# An antibody Fv at the surface of a Roseobacteraceae acetyltransferase

The starting design was an antibody Fv modelled against helices, strands and adjoining loops of an acetyltransferase from Roseobacteraceae. Every structure and binding effect described here was predicted by computation, not measured.

Starting design: VH: QITLKESGPTLVKPTQTLTLTCTVSGFKLVNYAVNWIRQPPGKALEWLGVIAVFNLLDYNAAFMSRLTITKDNSKNQVVLTMNNMDPVDTATYYCARVDITYFPDYLDYWGQGTLVTVSS VL: DIQMTQSPSSLSASVGDRVTITCKASQDISNFLAWYQQKPGKAPKLLIYDASRRFTGVPDRFSGSGYGTDFTFTISSLQPEDIATYFCQQYDVVPPTFGQGTKLEIK

Target, possibly one domain of the protein: MPDETTQIVTWRPMELDDISSISNWFWNVSDVALFDRGLPVPVSVDTLRETWRSSIAQASRPGAYWFMAERDGTAVGIAGLETVNYIQGDAVLPFFVTEGFRKRGLATAMTVALLDLAFRRLRLHRVTTFYRADNAATARVLEKIGFTEEGRFREAWFVEGDRKDTVIAGILGSEWTTGRDKVIEDLAASCTLSFSPISWNGNPG

This is the structural model for those sequences.
Amino acid sequence: MPDETTQIVTWRPMELDDISSISNWFWNVSDVALFDRGLPVPVSVDTLRETWRSSIAQASRPGAYWFMAERDGTAVGIAGLETVNYIQGDAVLPFFVTEGFRKRGLATAMTVALLDLAFRRLRLHRVTTFYRADNAATARVLEKIGFTEEGRFREAWFVEGDRKDTVIAGILGSEWTTGRDKVIEDLAASCTLSFSPISWNGNPG
Amino acid sequence: QITLKESGPTLVKPTQTLTLTCTVSGFKLVNYAVNWIRQPPGKALEWLGVIAVFNLLDYNAAFMSRLTITKDNSKNQVVLTMNNMDPVDTATYYCARVDITYFPDYLDYWGQGTLVTVSS
Amino acid sequence: DIQMTQSPSSLSASVGDRVTITCKASQDISNFLAWYQQKPGKAPKLLIYDASRRFTGVPDRFSGSGYGTDFTFTISSLQPEDIATYFCQQYDVVPPTFGQGTKLEIK
């Protein structure tokens, strides 16, 4: 167990006020294009807050769940479930990790937490994610977790004057049930991160 | 078969530190969250805290200054330490499992509980 | 903290009766509510989660309903082995909190 090299990352529900602290992630077209193909960048903080309002400020059975990972008060990643459909039993899982923290450990851990949210708390049937075909880091994370590539949209992702393919990958609840424990065991054996939650709804823990 | 079992002293003097161990079997502790809950005689259950995957920790604010929860995945043991015990801390203490890594959840399997009495 | 108020605190009923226990949350908790059975000297057992879903191996006579703040637990036809204390738990926010329990006895 790496005591002196272990980094503690706080994992908590995202709040609308968090948008200010991550707004500069959306000033770099290359970084936004890895994460959200739908945002016109650069954008103002006010525009970002409005875009995310419905995803964050929901009070009950929400259509989206977003979480922030922080290190020493600095945001290092976000991940969520979007477009949650309780009738069909599905959702989309986006995530973003800042360049300095783009390690398989953080992205994998966030994805594990969200798959448990999707399949064990929300009782969904499947989770879908999309990524640029040239995003090898995301491809490796998803493969380790057990996502299956289900398709490729040719030239569906415009970035810096180029068109890139969008890869579609999915995982079923039954596949997660079968593979979950090994994914967690493998991550725990190699991960140098430790997580400390903050209370839900802003209440001090 | 999934089991949890609490063990430790049944009598503690005021101001002493309580140490309880939850030993689990039928699942690997590295994959699941273990919660500590107590029930004072004649009162409702009180959630104390949780340790989950990747040593993710949370504590009830009412107790957090006195609580430490640790685990040893290789021994399948979770340890509760509670400092400065007082007679009002007399309760049955339970450990219980949930398979979600972070979020509050229902508790699918419970230990049998152990009564801890705090008195002179 | 979310307070969970359970009614009644005790209940006597005959075998075959329909038994209803309620739980009220001090704020909206969606469907994040579980029901437990605890027999004297035994570990609590999960019966119902997500307000209405039966846990594995739980007999059909046990059911739950509700959303938001008002929740109901029902035993459709009381059996002798159902003597226990029943309690609810919210798991929408930390700390998870519990109802004070309903002691069920057979007449």
């Amino acid at each position: 167990m790496p005591d002196e090299t272990t980094q503690i990352v706080t994992w908590r529900p995202m709040e609308l006020d968090d948008i200010s602290s991550i707004s500069n992630w959306f000033w770099n077209v290359s970084d936004v294009a890895l994460f959200d193909r739908g945002l016109p960048v650069p954008v103002s903080v006010d525009t970002l807050r409005e875009t995310w309002r419905s995803s964050i400020a929901q009070a009950s059975r929400p259509g989206a769940y977003w979480f922030m990972a922080e290190r020493d008060g600095t945001a290092v990643g976000i991940a969520g479930l979007e477009t949650v459909n309780y009738i069909q039993g599905d959702a989309v899982l986006p995530f973003f990790v800042t360049e300095g923290f783009r390690k398989r450990g953080l992205a994998t851990a966030m994805t594990v937490a969200l798959l448990d949210l999707a399949f064990r708390r929300l009782r969904l049937h499947r989770v879908t994610t999309f990524y640029r075909a040239d995003n090898a880091a995301t491809a490796r994370v998803l493969e380790k977790i057990g996502f299956t590539e289900e398709g490729r949209f040719r030239e569906a992702w415009f970035v810096e004057g180029d068109r890139k393919d969008t890869v579609i990958a999915g995982i079923l609840g039954s596949e997660w049930t079968t593979g979950r424990d090994k994914v967690i065991e493998d991550l725990a054996a190699s991960c140098t991160l430790s997580f400390s939650p903050i209370s839900w709804n802003g209440n001090p823990g | 078969q999934i089991t949890l079992k609490e063990s430790g002293p049944t009598l503690v003097k005021p101001t002493q530190t309580l140490t309880l161990t939850c030993t689990v079997s039928g699942f690997k502790l590295v994959n699941y969250a273990v919660n500590w809950i107590r029930q004072p005689p004649g009162k409702a259950l009180e959630w104390l805290g949780v340790i989950a995957v990747f040593n993710l920790l949370d504590y009830n604010a009412a107790f957090m200054s006195r609580l430490t929860i640790t685990k040893d995945n290789s021994k399948n043991q979770v340890v509760l330490t509670m400092n400065n015990m007082d007679p009002v801390d007399t309760a049955t203490y339970y450990c219980a499992r949930v398979d979600i890594t972070y979020f509050p959840d229902y508790l699918d399997y419970w230990g049998q509980g152990t009564l801890v009495t705090v008195s002179s | 903290d979310i307070q969970m108020t359970q009614s009644p605190s005790s209940l006597s009923a005959s075998v075959g009766d329909r038994v209803t226990i309620t739980c009220k949350a001090s704020q909206d908790i969606s469907n994040f509510l579980a029901w437990y059975q605890q027999k004297p000297g035994k570990a609590p057992k999960l019966l119902i989660y997500d307000a209405s879903r039966r846990f594995t191996g739980v007999p059909d006579r046990f059911s739950g309903s509700g959303y938001g703040t008002d929740f109901t637990f029902t035993i459709s036809s009381l059996q002798p082995e159902d003597i226990a204390t029943y309690f609810c738990q919210q798991y929408d926010v930390v700390p998870p909190t519990f109802g004070q329990g309903t002691k069920l006895e057979i007449k």

The prefixes H: and L: mark the binder's heavy and light chains, and unprefixed residues belong to the target. Numbering is sequential along each chain, not an antibody scheme.

CDR-H3 lay centrally, with H:Y102 against W11, H:F103 among hydrophobic side chains and H:D99 paired with R120. On one flank, CDR-H2 covered L187 and F195, while CDR-H1 met the acidic D181 and E185. On the other, the light chain engaged R121 and R123. Each mutant was built on, and compared with, the best design so far, called the incumbent.

## The central patch and the neighborhood of R121

In the H:F103I mutant, the binder's predicted hold on the target was weaker. This CDR-H3 phenylalanine had rested against F67, L117 and W200, whereas the mutant could not be placed reliably. A shorter, branched side chain probably could not replace the ring's broad face, and the starting design remained the incumbent.

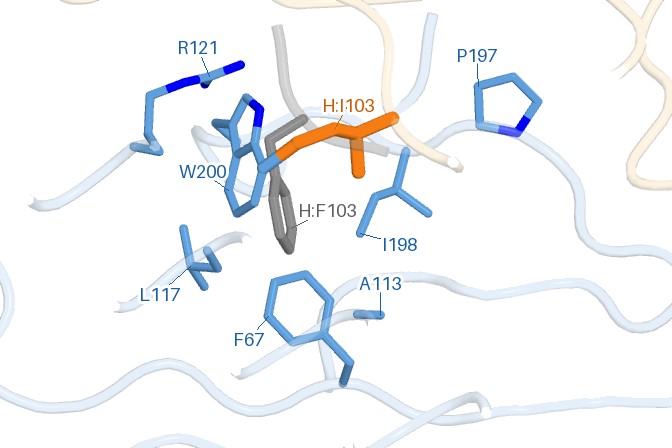
H:F103I near F67, L117 and W200, with the old side chain gray, the new one orange and target residues blue. Throughout, dashed lines are the polar contacts of just the one model drawn; the discussion ignores those that don't recur across predictions.

With L:F32Y applied, predicted binding was greatly enhanced. The CDR-L1 ring still lay against R121, and its new hydroxyl formed a hydrogen bond to that residue's backbone. Elsewhere, H:D105 gained a salt bridge to R120 and CDR-H3 packing shifted. Either effect may have contributed, although the hydroxyl's bond did not persist in later models. This mutant became the incumbent.

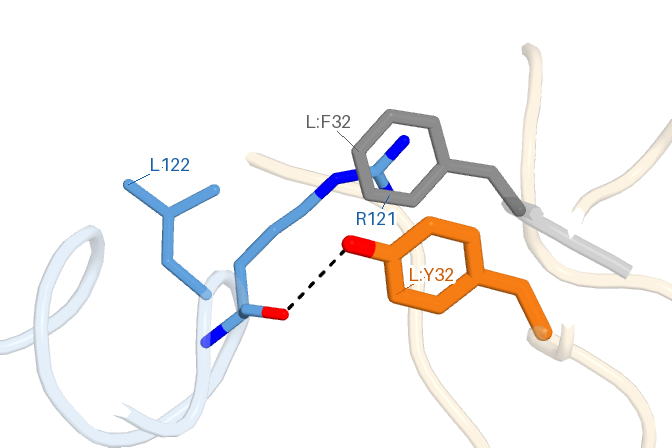
L:F32Y beside R121 and L122.

When H:L56F, H:V98S and L:V94G were introduced together, modelled binding improved. In CDR-H2, H:F56 lay against I198, where leucine had met F195 and S196. In CDR-H3, H:S98 gave up a glancing contact with R120, and in CDR-L3, L:G94 only grazed W200 and N201. The larger ring may have suited this largely nonpolar stretch, but no substitution could be credited alone. All three were carried forward.

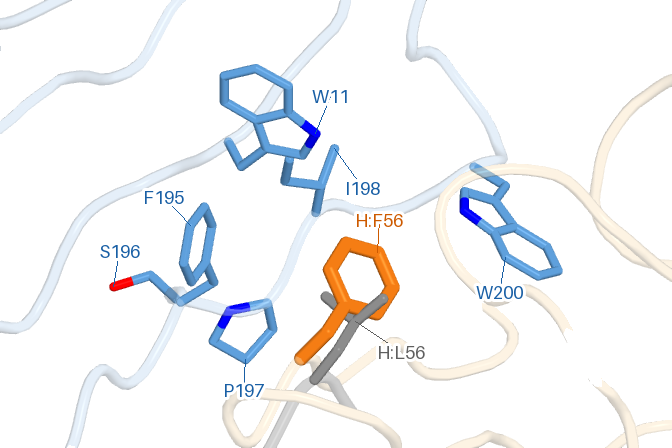
H:L56F along F195, S196, P197 and I198.

Adding H:Y102W made essentially no difference to expected binding. Tryptophan touched W11 and A113 just as tyrosine had, suggesting that this CDR-H3 site had room for a larger ring but offered it no new partner. The incumbent kept tyrosine.

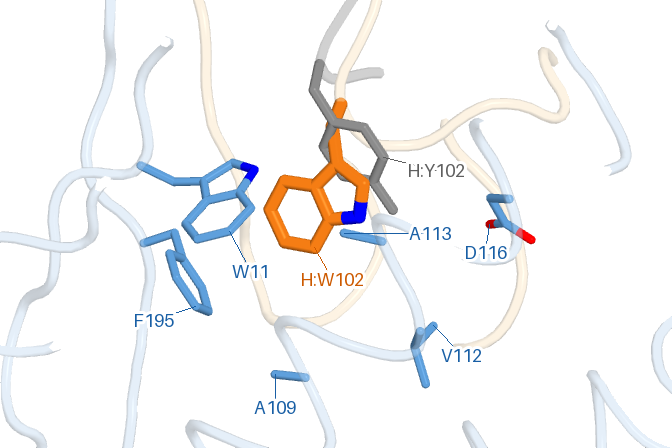
H:Y102W near W11, A113 and F195.

In the mutant combining H:F56L, H:F103I and L:G94V, the computed hold was far weaker. Two substitutions restored starting residues, and the other removed the ring lying against F67, L117 and R121. No dependable pose emerged. The earlier H:F103I result made that substitution a likely contributor, though the reversions may have added to the loss. The set was discarded.

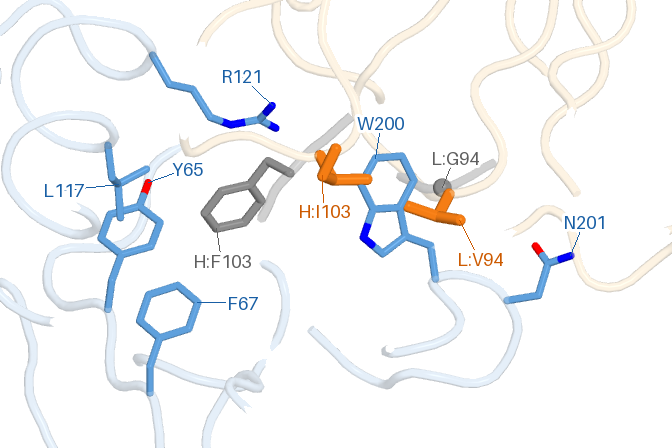
H:F103I and L:G94V laid onto the incumbent's pose, near F67, L117, R121 and W200.

## CDR-H1 and the acidic helix

With H:K28L applied, predicted binding was sharply reduced. Lysine had lain along E185 and formed a salt bridge with it, which leucine could not supply. The mutant's placement was uncertain, so the missing charge pair was only an inferred cause. Lysine stayed.

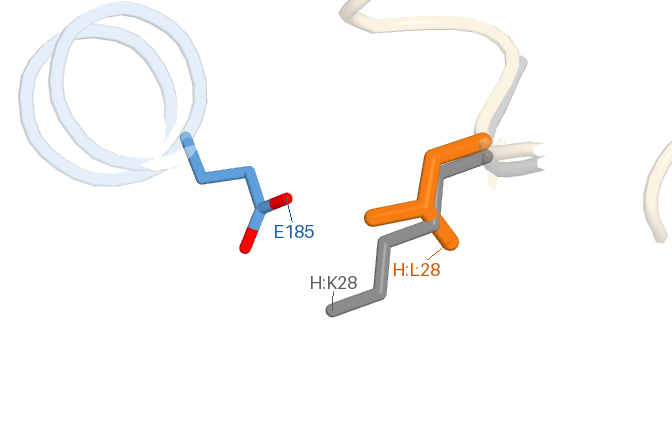
H:K28L overlaid on the incumbent's pose beside E185.

When H:N31Y, H:D58E and H:Y102F were introduced, modelled binding weakened greatly. H:Y31 kept a hydrogen bond to E185 but lost the backbone hydrogen bond that asparagine had made to R180. In CDR-H2, H:E58 remained against W200, now bonding to its backbone, while H:F102 still met W11 and A113. H:K28 also lost its packing against E185, and H:N55 its hydrogen bond to S194. Disturbance of CDR-H1 was plausible, but this mutant could not separate the causes, and it was dropped.

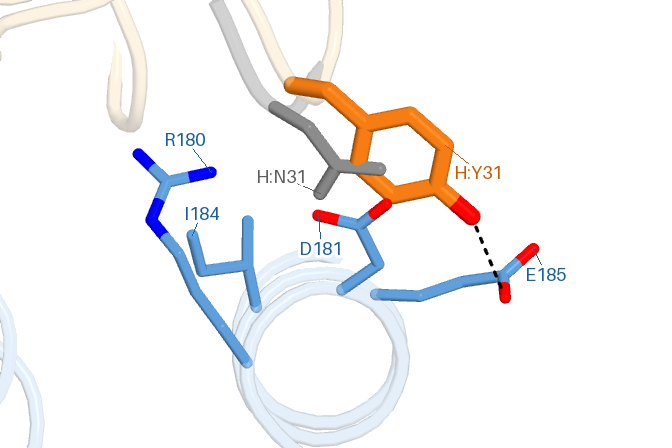
H:N31Y beside R180, D181, I184 and E185.

## The light-chain loops and the CDR-H2 edge

Adding L:Y91R made expected binding much weaker. This CDR-L3 tyrosine had used its backbone to hydrogen-bond to R121, and the mutant had no well-defined pose. Arginine offered the same backbone groups, so repulsion from R121 or loss of the ring's support for the loop seemed likelier causes. Tyrosine was retained.

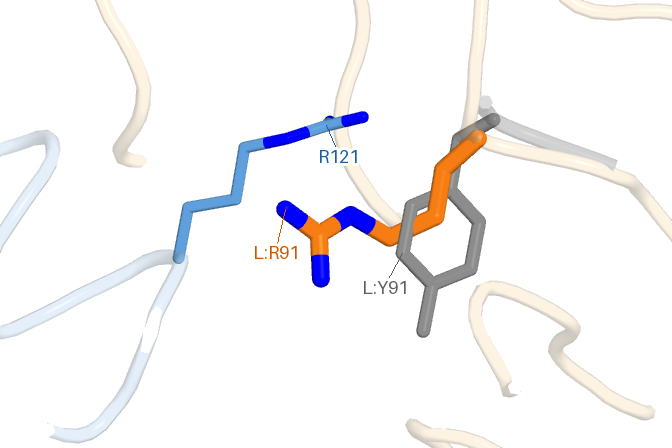
L:Y91R laid onto the incumbent's pose next to R121.

In the mutant carrying H:F54H, L:Y32W and L:G94Y, the predicted hold was far weaker. H:F54 had nestled among A109, V112, L187 and F195, a nonpolar patch that probably suited histidine poorly. The light-chain substitutions added bulk near R121 and W200. Without a trustworthy pose, polarity and crowding could not be told apart, and none of the three was kept.

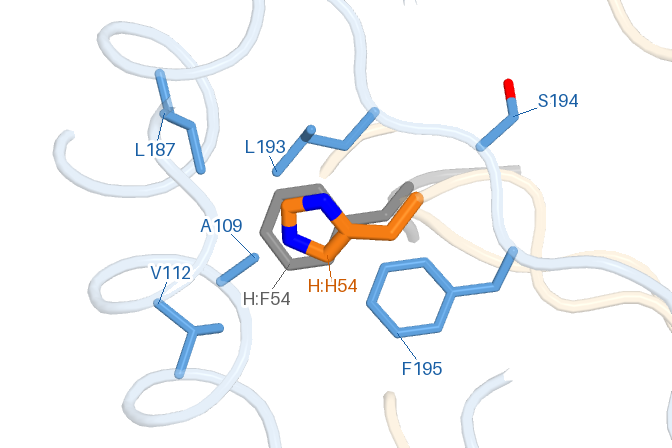
H:F54H superimposed on the incumbent's pose among A109, V112, L187 and F195.

With H:N55L applied, computed binding was greatly reduced. The CDR-H2 asparagine had touched and hydrogen-bonded to S194 on a target strand. Leucine lacked the polar amide and may also have altered the loop's turn, but the mutant could not be positioned with confidence. The incumbent stood.

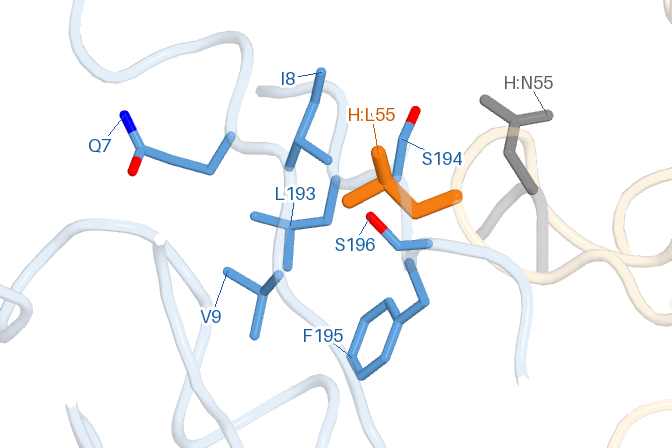
H:N55L laid onto the incumbent's pose near L193, S194 and F195.

When H:N31L, L:Y32F and L:D92V were introduced, predicted binding stayed about the same. H:L31 lost the hydrogen bond to E185 but kept the backbone bond to R180 and lay against D181, I184 and E185. L:F32 still covered R121. L:V92 gave up the salt bridge to R121, kept its backbone bond there and reached S60. New packing may have offset the lost polar groups, including the previously helpful hydroxyl of L:Y32. The incumbent was unchanged.

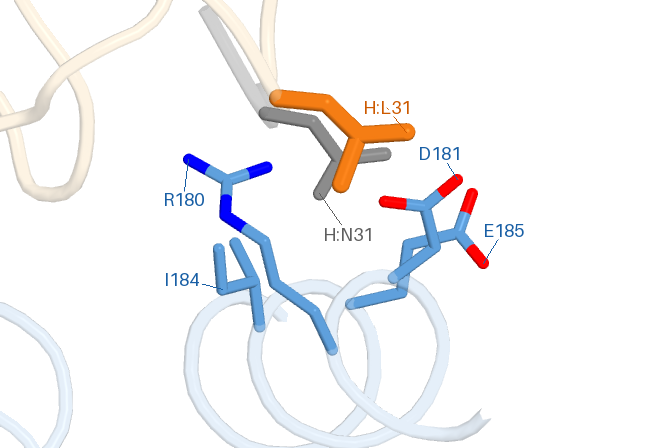
H:N31L with R180, D181, I184 and E185.

Adding L:Y32D made modelled binding much weaker. An aspartate near R121 might have formed a salt bridge, yet no reliable pose was found. Both phenylalanine and tyrosine had rested against that arginine, suggesting that a ring's surface mattered more here than an opposite charge. Tyrosine stayed.

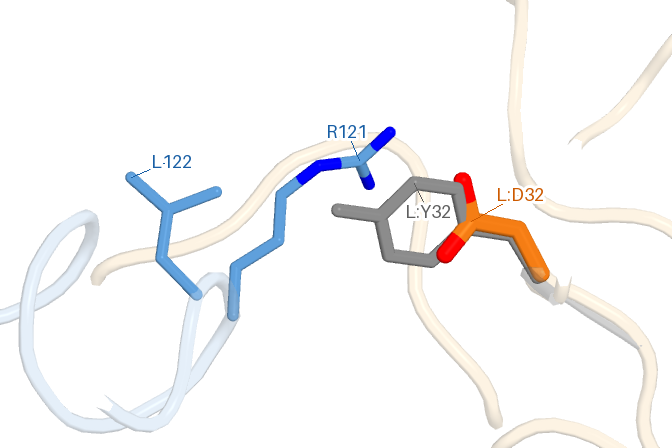
L:Y32D overlaid on the incumbent's pose beside R121 and L122.

## The heavy-chain loops around F195 and E185

In the H:Y102F mutant, the binder's predicted hold was stronger. The ring kept W11 and A113 and now also reached F195. Nearby, the backbone-to-backbone hydrogen bond with F195 passed from H:F54 to H:L57, and H:F54 gained contact with I184. A wholly nonpolar ring probably suited this site better than tyrosine or tryptophan, a benefit apparently masked in the earlier triple mutant. This became the incumbent.

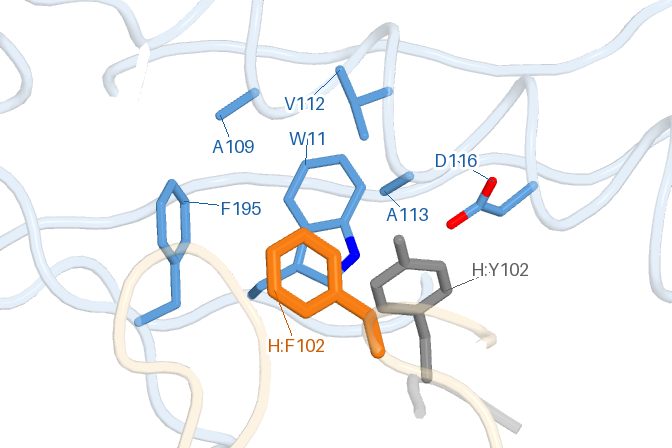
H:Y102F near W11, A113 and F195.

With H:N31Y applied alone, expected binding was greatly reduced. Tyrosine again kept a hydrogen bond to E185 and lost the backbone bond to R180. H:K28 also lost its salt bridge, and CDR-H3 lost some packing against R120 and A113. Because asparagine and leucine had both preserved the R180 bond, the bulky ring probably displaced the loop. Asparagine was kept.

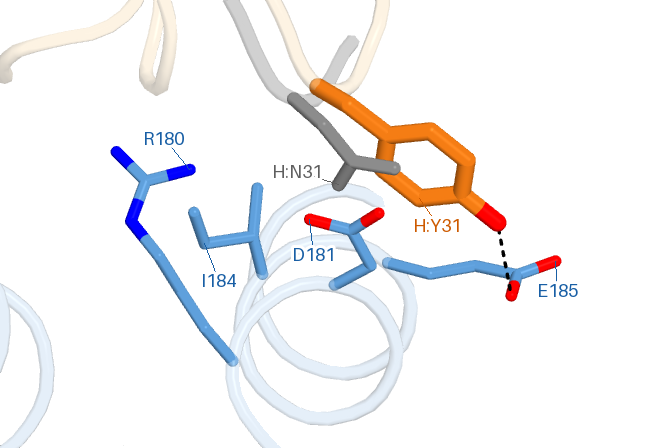
H:N31Y at the helix bearing R180, D181 and E185.

When H:F54Y was introduced, computed binding weakened sharply. Tyrosine still met A109, L187 and F195, and even regained the backbone bond with F195, but it lost V112 and I184, while H:N55 slipped off S194. The hydroxyl probably kept the ring from settling into this nonpolar patch, consistent with the earlier mutant containing histidine. It was not carried forward.

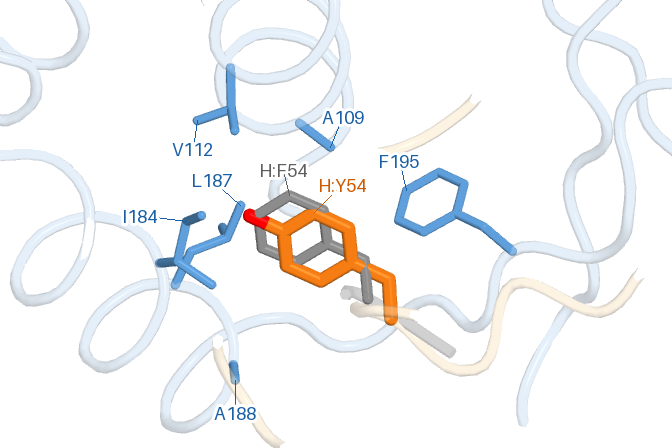
H:F54Y among A109, V112, I184, L187 and F195.

## The interface as a whole

The best design carried H:L56F, H:V98S, H:Y102F, L:F32Y and L:V94G, and was predicted to bind far better than the start.

Final design: VH: QITLKESGPTLVKPTQTLTLTCTVSGFKLVNYAVNWIRQPPGKALEWLGVIAVFNFLDYNAAFMSRLTITKDNSKNQVVLTMNNMDPVDTATYYCARSDITFFPDYLDYWGQGTLVTVSS VL: DIQMTQSPSSLSASVGDRVTITCKASQDISNYLAWYQQKPGKAPKLLIYDASRRFTGVPDRFSGSGYGTDFTFTISSLQPEDIATYFCQQYDVGPPTFGQGTKLEIK

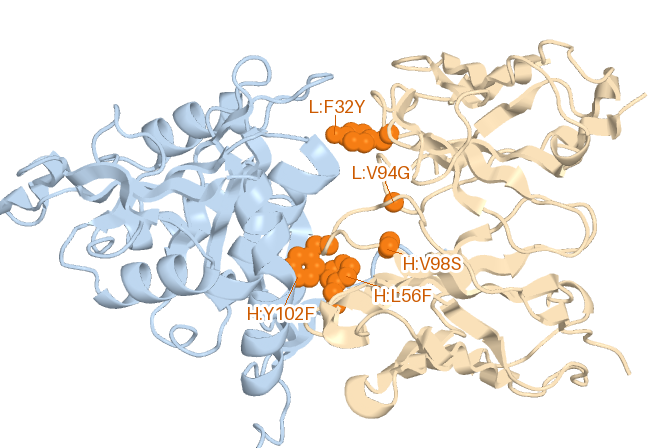
The final complex, with the target pale blue, the binder pale orange and side chains that differ from the start as orange spheres.

At the hydrophobic center, the predictions favored phenylalanines: H:F54 against A109, V112, I184, L187 and F195; H:F102 against W11, A113 and F195; and H:F103 against F67 and L117. H:F56, H:S98 and L:G94 were supported only as a group.

Around that center, they favored a positive charge at H:K28 facing E185, a modestly sized residue such as H:N31 that preserved the backbone bond to R180, and the polar amide of H:N55 beside S194. Near R121 they favored the aromatic L:Y32 and L:Y91. The acidic H:D99 and L:D50 paired with R120 and R123, although neither was varied.

The predictions disfavored a polar ring in place of H:F54, isoleucine for H:F103, tyrosine for H:N31, leucine for H:K28 or H:N55, and trading the rings near R121 for charged side chains, even when the charge looked complementary.